# A minibinder on a DUF4251 protein

The starting design, an 83-residue minibinder, lays its N-terminal loop and first helix along the target strand running from Gly118 to Lys121. Its second helix reaches target Glu94 and Asp66, and the following loop meets target Arg68 and Phe125. The target is a bacterial DUF4251 domain-containing protein.

Target sequence: MKYLVLFLMSMFPLLSISAQNLEKMDSVQRNKYLIDLSSEVIKTMGPGYYRNTHPTISEGVFKSNDGRAKIKKNIGRKYYEIKYPYDKSKETLEFDFSAKVRIWKDTGEPCDVIFGNGYGKNFFFSSYKEQTKSRTATDKVPYQQVQNANKNIGTK

Starting binder: DDEIYLNAEIGEEIEEAMRAIAKEQGLSPEELEKKIRKVRKKARKAYKKLVKKFDDEDDDDEEKLNKAALKKAKKIMKETMNE

Predicted structure:
Amino acid sequence: MKYLVLFLMSMFPLLSISAQNLEKMDSVQRNKYLIDLSSEVIKTMGPGYYRNTHPTISEGVFKSNDGRAKIKKNIGRKYYEIKYPYDKSKETLEFDFSAKVRIWKDTGEPCDVIFGNGYGKNFFFSSYKEQTKSRTATDKVPYQQVQNANKNIGTK
Amino acid sequence: DDEIYLNAEIGEEIEEAMRAIAKEQGLSPEELEKKIRKVRKKARKAYKKLVKKFDDEDDDDEEKLNKAALKKAKKIMKETMNE
């Protein structure tokens, strides 16, 4: 009985992320969620931009001059912003952060990630979940399994 | 305000091409880094203009936008590497 409960809890990690209003979360649990998710987003979408630094968490209301419907519909939506600093004595970037992730308050889902060199990714047109699916799709069909000696075909 | 950024896949593709051209030209790492920063800034500005154009035309096709952004970034790269 005890071990079955532990097993079931370990099999449902996805339930903790889906459609959560983060404002109703305990603040300690919410900050851990935000840091864990933001670090995952950076490592998944741009691992070379990750710096193991202590991020700051702030809040904002989404604004944009981009009138495209899938962006515009989010105007007024609230987010948490997780900003990762870097050591300015070791590198110079375009922005004052190595990476910055925005996460919607009402769903707990990522909005975008911006890297300090001026690159970024957004999740308005294809969700973070959908984009991470596409990154793993190529490892399921080893088209050239017979060419095992040449495993330089990158998975991105 | 919102920081203007270039799609990371476009930017990385352009930088990979720039590294190949720089090797053929014999550029130092410092010269290449200067050219990369210049291309990044110009490509971000071009992307902002494309976003406004797509907004003015009520065009939500993100794939079409990204293809246009890549084409513009390649043109900027070629001009910068030929300076």

Every structure and outcome here is a model's prediction, untested by experiment. Each round mutates the template, meaning the best binder so far, and is judged against it.

## The binder's loops and first helix

Problem: Loop residue Asp2 forms a salt bridge with target Arg102, while Asp60 grazes target Arg68, Ala69, Lys70 and Phe125. Assume D2G and D60E are introduced. Is binding predicted to drop?

Solution: No, it's predicted to rise, and this becomes the template. Gly2 has no lasting contact, Glu60 only brushes Lys70, and binder Phe54 now rests against Arg68. The Arg102 bridge seems dispensable, but neither mutation can be credited alone.

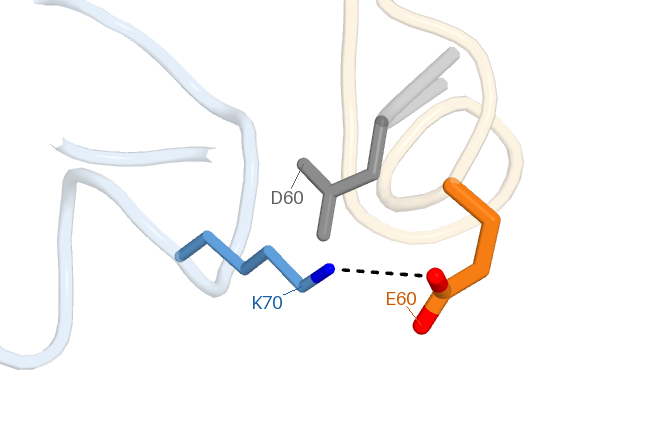
D60E near target Lys70, with the old side chain gray, the new one orange and the target blue. Only one of the repeated predictions is pictured each time, with dashes for its possible hydrogen bonds; the discussion ignores those that don't recur across predictions.

Problem: Glu12 in helix 1 skims target Tyr49 and Tyr119, and Lys52 in helix 2 skims target Asn65. Is E12T with K52Q harmful or helpful?

Solution: Very harmful, the model predicts. Thr12 leans on target Pro142, and Gln52 still skims Asn65. Binder Arg40 gains a hydrogen bond to the target backbone while Arg37 loses one. These small changes hardly explain the drop.

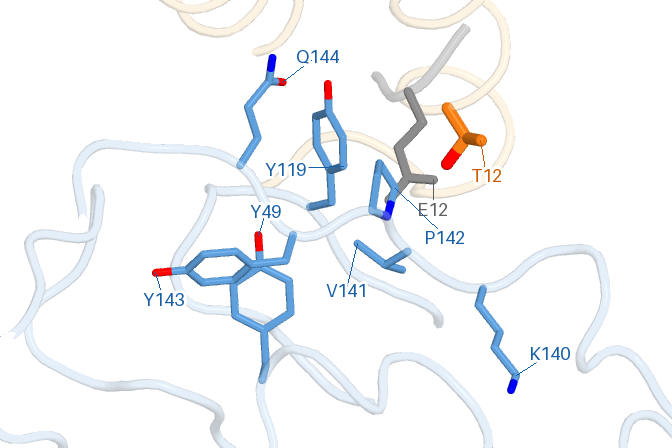
E12T among target Tyr49, Tyr119 and Pro142.

Problem: In which direction does E12N alone, replacing that lightly engaged glutamate, shift affinity?

Solution: Downward; affinity likely drops. Asn12 meets target Pro142 and hydrogen-bonds to the Lys140 backbone, while binder Arg44 stops packing against target Glu94. Both replacements suggest that glutamate's charge or helix preference matters.

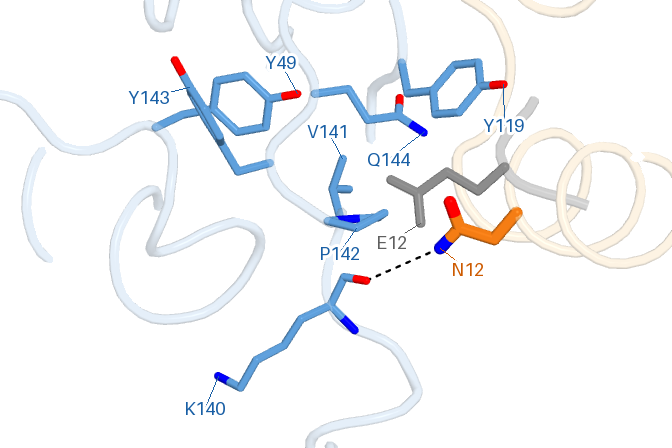
E12N near target Tyr119, Lys140 and Pro142.

Problem: In the template, loop residue Asp55 lightly touches target Gly67 and Arg68. Assume D55A is introduced. Is binding predicted to drop?

Solution: No, it's predicted to stay level, so the template stands. Ala55 nestles against both residues and the binder shifts. Its Glu3 loses target Phe95, Phe97 and Lys100, while Ile4, Ala8 and Glu9 gain contacts that may compensate.

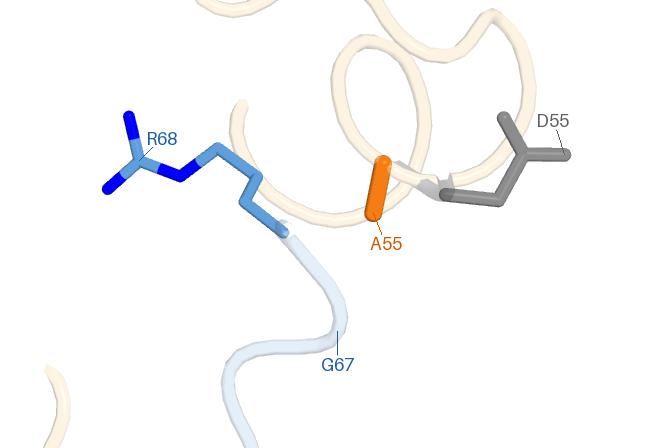
D55A beside target Gly67 and Arg68.

## The central strand and its surroundings

Problem: The backbone of binder Leu6 hydrogen-bonds to target Gly118 and Gly120, with its side chain on Tyr119. Ala8 also bonds to Gly120 and touches Lys121. Is L6E with A8E harmful or helpful?

Solution: Strongly harmful, by prediction. Glu8 bridges to target Arg135, but the binder shifts and loses the bonds from position 6 to Gly118 and from Gly11 to Tyr119. Crowding two carboxylates against target Phe115 and Tyr119 probably costs more in lost hydration than the bridge repays.

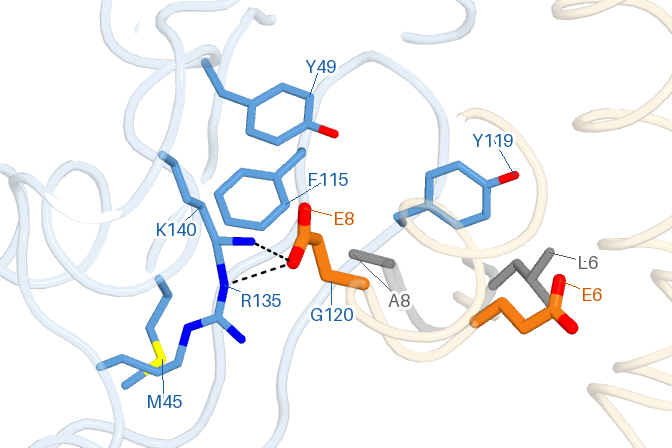
L6E and A8E near target Phe115, Tyr119 and Arg135.

Problem: In the N-terminal loop, Asp1 brushes target Lys63 and Asn65, and Asn7 brushes target Gly120. Which way do D1R and N7T move affinity?

Solution: Downward; affinity likely drops sharply. Arg1 finds no stable partner, Thr7 still brushes Gly120, and binder Tyr5 leaves target Lys121. Repulsion from Lys63 or an altered loop shape could be responsible.

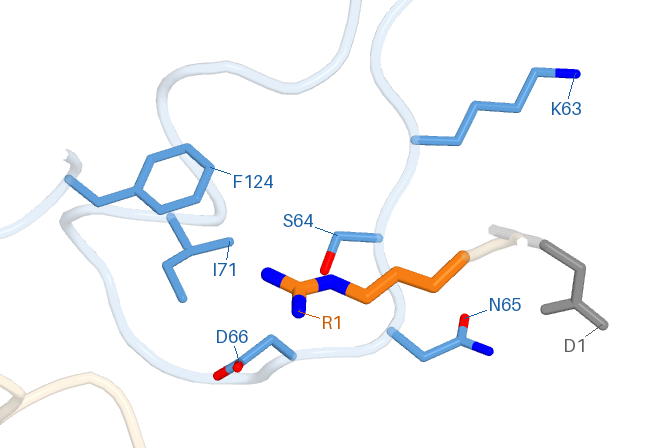
D1R near target Lys63, Asn65 and Asp66.

Problem: Loop residue Glu3 lies against target Phe95 and Phe97 and pairs with Lys100. Assume E3Q is introduced. Is binding predicted to drop?

Solution: Yes, it's predicted to drop. Gln3 keeps both rings and adds target Ile114, but the salt bridge goes, as does binder Arg44's packing on target Glu94. With side-chain size preserved, the missing charge is the likely cause.

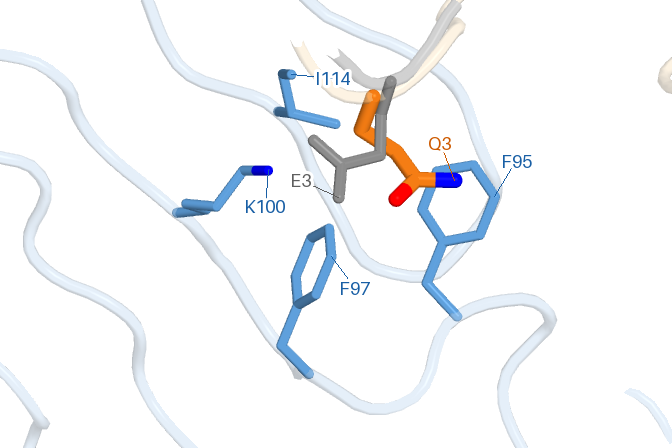
E3Q beside target Phe95, Phe97, Lys100 and Ile114.

Problem: Arg37 in helix 2 hydrogen-bonds to the backbone of target Thr92, and loop residue Glu62 rests on target Phe125. Is R37L with E62I harmful or helpful?

Solution: Severely harmful, apparently, in the model. Leu37 cannot make that bond and sits against target Glu94. Ile62 retains Phe125, while binder Phe54 leaves target Arg68. Nonpolar side chains may suit these partly polar surroundings poorly, though either mutation could dominate.

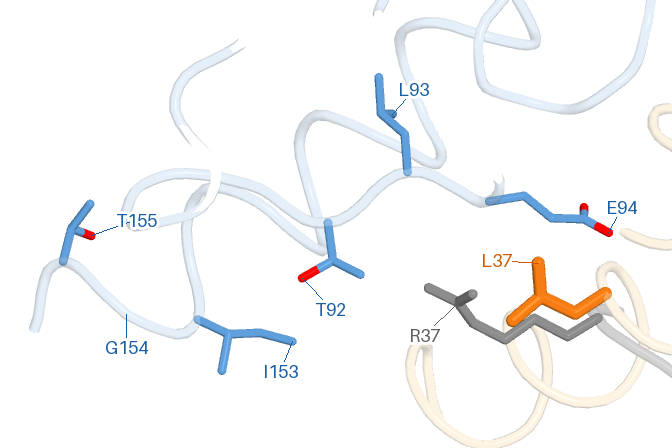
R37L near target Thr92 and Glu94.

Problem: Leu6 holds target Gly118, Tyr119 and Gly120, while Asp55 grazes target Gly67 and Arg68. How do L6F and D55K shift affinity?

Solution: Downward; affinity likely falls. Phe6 keeps Tyr119 and Gly120 but loses the Gly118 bond, and Lys55 touches Gly67. Binder Glu3 loses target Lys100 and Phe97, despite gains at Ala8 and Glu9. A lysine near Arg68 may be unfavorable.

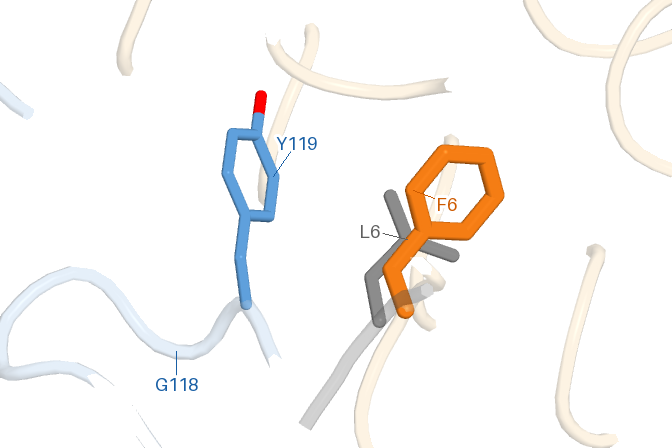
L6F beside target Gly118 and Tyr119.

Problem: Glu3 engages target Phe95, Phe97 and Lys100, while Glu15 in helix 1 packs and hydrogen-bonds with target Tyr119. Assume E3W and E15I are introduced. Is binding predicted to drop?

Solution: Yes, it's predicted to drop steeply. The binder cannot be placed reliably, so its new contacts are unknown. Removing two polar anchors at once is a plausible cause.

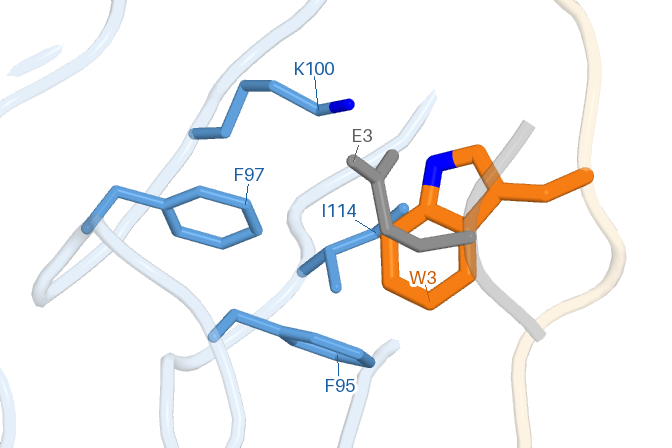
E3W, laid onto the earlier pose, near target Phe95, Phe97 and Lys100.

## The periphery

Problem: Loop residue Asp56 pairs with target Lys72, while Met77 in helix 3 has no regular target contact. Is D56E with M77K harmful or helpful?

Solution: Harmful, the prediction suggests. Neither new residue holds the target, and binder Arg44 and Phe54 lose packing. The longer acid may miss Lys72, or Lys77 may unsettle the binder's fold.

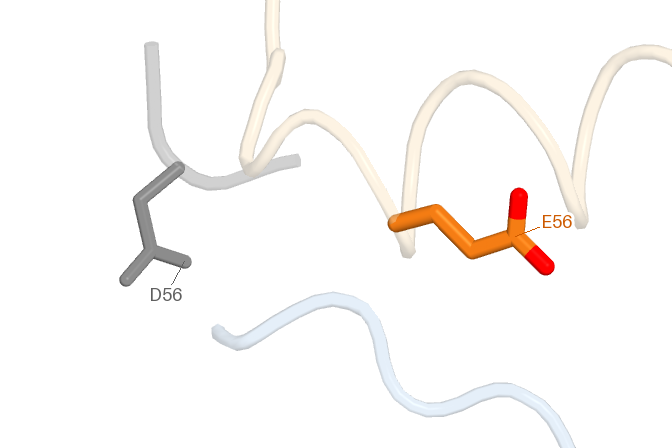
D56E, with no target residue close enough to be drawn.

## Around target Tyr119 and Gly120

Problem: Leu6 lies on target Tyr119, bonded through its backbone to Gly118 and Gly120. Which way does L6F alone move affinity?

Solution: Neither way; affinity is likely unchanged, and Leu6 stays. Phe6 preserves all three contacts, so either hydrophobic side chain seems to serve. This points to D55K, or the combination, as the earlier pair's liability.

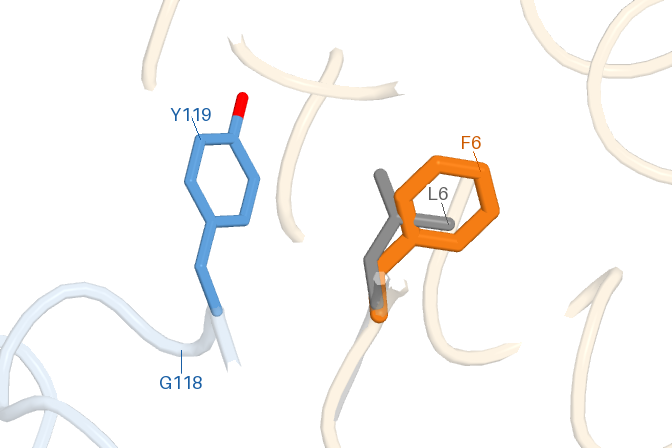
L6F alone beside target Gly118 and Tyr119.

Problem: Ala8 in helix 1 makes a backbone bond to target Gly120 and touches Lys121. Assume A8I is introduced. Is binding predicted to drop?

Solution: No, it's predicted to rise, and A8I joins the template. Ile8 keeps the bond and packs against target Tyr49, Phe115, Tyr119 and Gly120, while binder Glu3 gains target Ile114. Isoleucine probably fills an aromatic hollow that alanine leaves partly empty, without glutamate's charge.

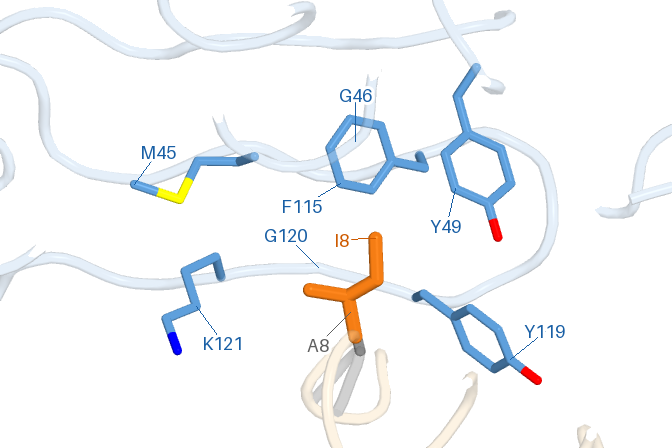
A8I among target Tyr49, Phe115, Tyr119 and Gly120.

Problem: Loop residue Tyr5 covers target Ile114, Tyr119, Gly120 and Lys121, and Asn7 grazes the last two. Is Y5P with N7D harmful or helpful?

Solution: Neither, apparently, in the model, so the template stands. Pro5 keeps all but Tyr119, and Asp7 bridges to Lys121. The binder shifts, and new Ile4 contacts with target Ile71, Asn122 and Phe124 may offset Glu3's loss of Phe95, Phe97 and Lys100.

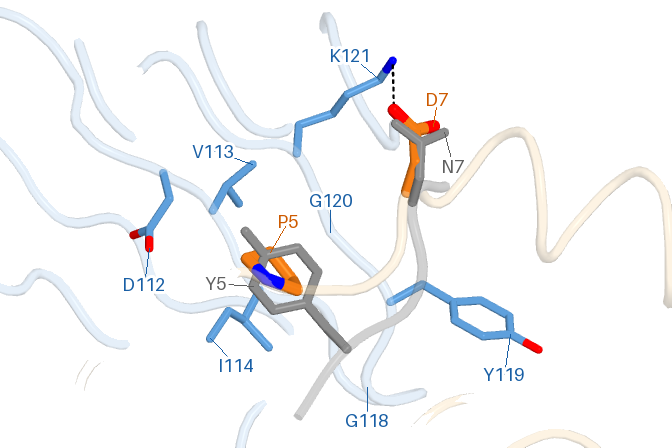
Y5P and N7D near target Ile114, Gly120 and Lys121.

Problem: In which direction does Y5D, replacing the ring on that same target patch, shift affinity?

Solution: Downward; affinity likely drops. Asp5 gives up the packing and takes over Leu6's backbone bond to target Gly118. The binder shifts, and its Glu3 leaves both target phenylalanines. A short acid seems poor cover for target Ile114.

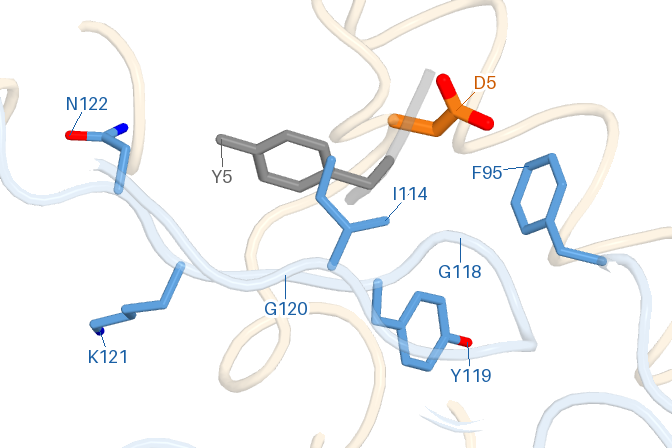
Y5D near target Ile114, Gly118 and Lys121.

Problem: Tyr5 covers that patch, while Glu62 now bridges to target Arg68, hydrogen-bonds to Asn122 and rests on Phe125. Assume Y5P and E62Q are introduced. Is binding predicted to drop?

Solution: Yes, it's predicted to drop. Pro5 holds only target Ile114 and Gly120, and the binder again shifts, trading Glu3's contacts for Ile4's. Gln62 keeps Phe125 and a hydrogen bond to Arg68 but loses Asn122. The lost charge may matter, as may the absence of Asp7, which accompanied proline before.

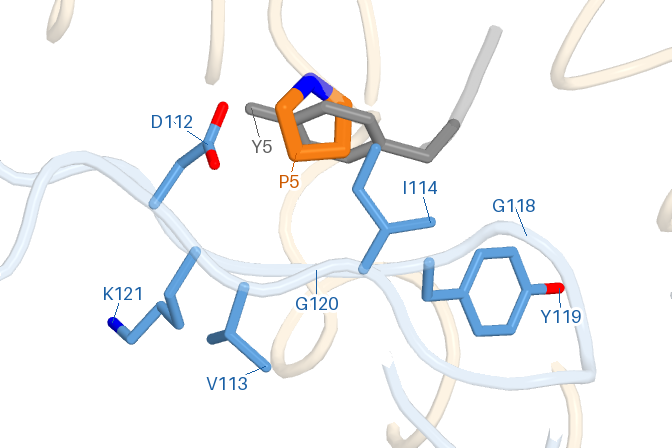
Y5P near target Ile114, Gly120 and Lys121.

## The whole interface

The best design carries D2G, A8I and D60E. It is predicted to bind better than the start, with a confidently modelled interface.

Final binder: DGEIYLNIEIGEEIEEAMRAIAKEQGLSPEELEKKIRKVRKKARKAYKKLVKKFDDEDDEDEEKLNKAALKKAKKIMKETMNE

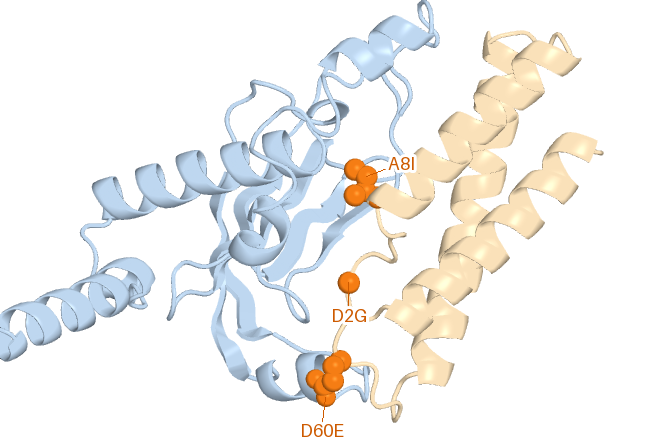
The final complex, with the target pale blue, the binder pale orange and the changed side chains as orange spheres.

The predictions favor a binder that pairs its backbone with target Gly118 and Gly120 and surrounds that strand with hydrophobic side chains: tyrosine at position 5, leucine or phenylalanine at 6, and isoleucine at 8. Around this core they favor keeping Glu12, Glu3 against target Lys100 and, on evidence from paired mutations only, Glu15 at target Tyr119, Arg37 at Thr92 and Glu62 at Arg68. They disfavor acids at 5 or at 6 and 8 together, swapping these polar anchors for neutral or greasy residues, and possibly adding positive charge near target Lys63 or Arg68.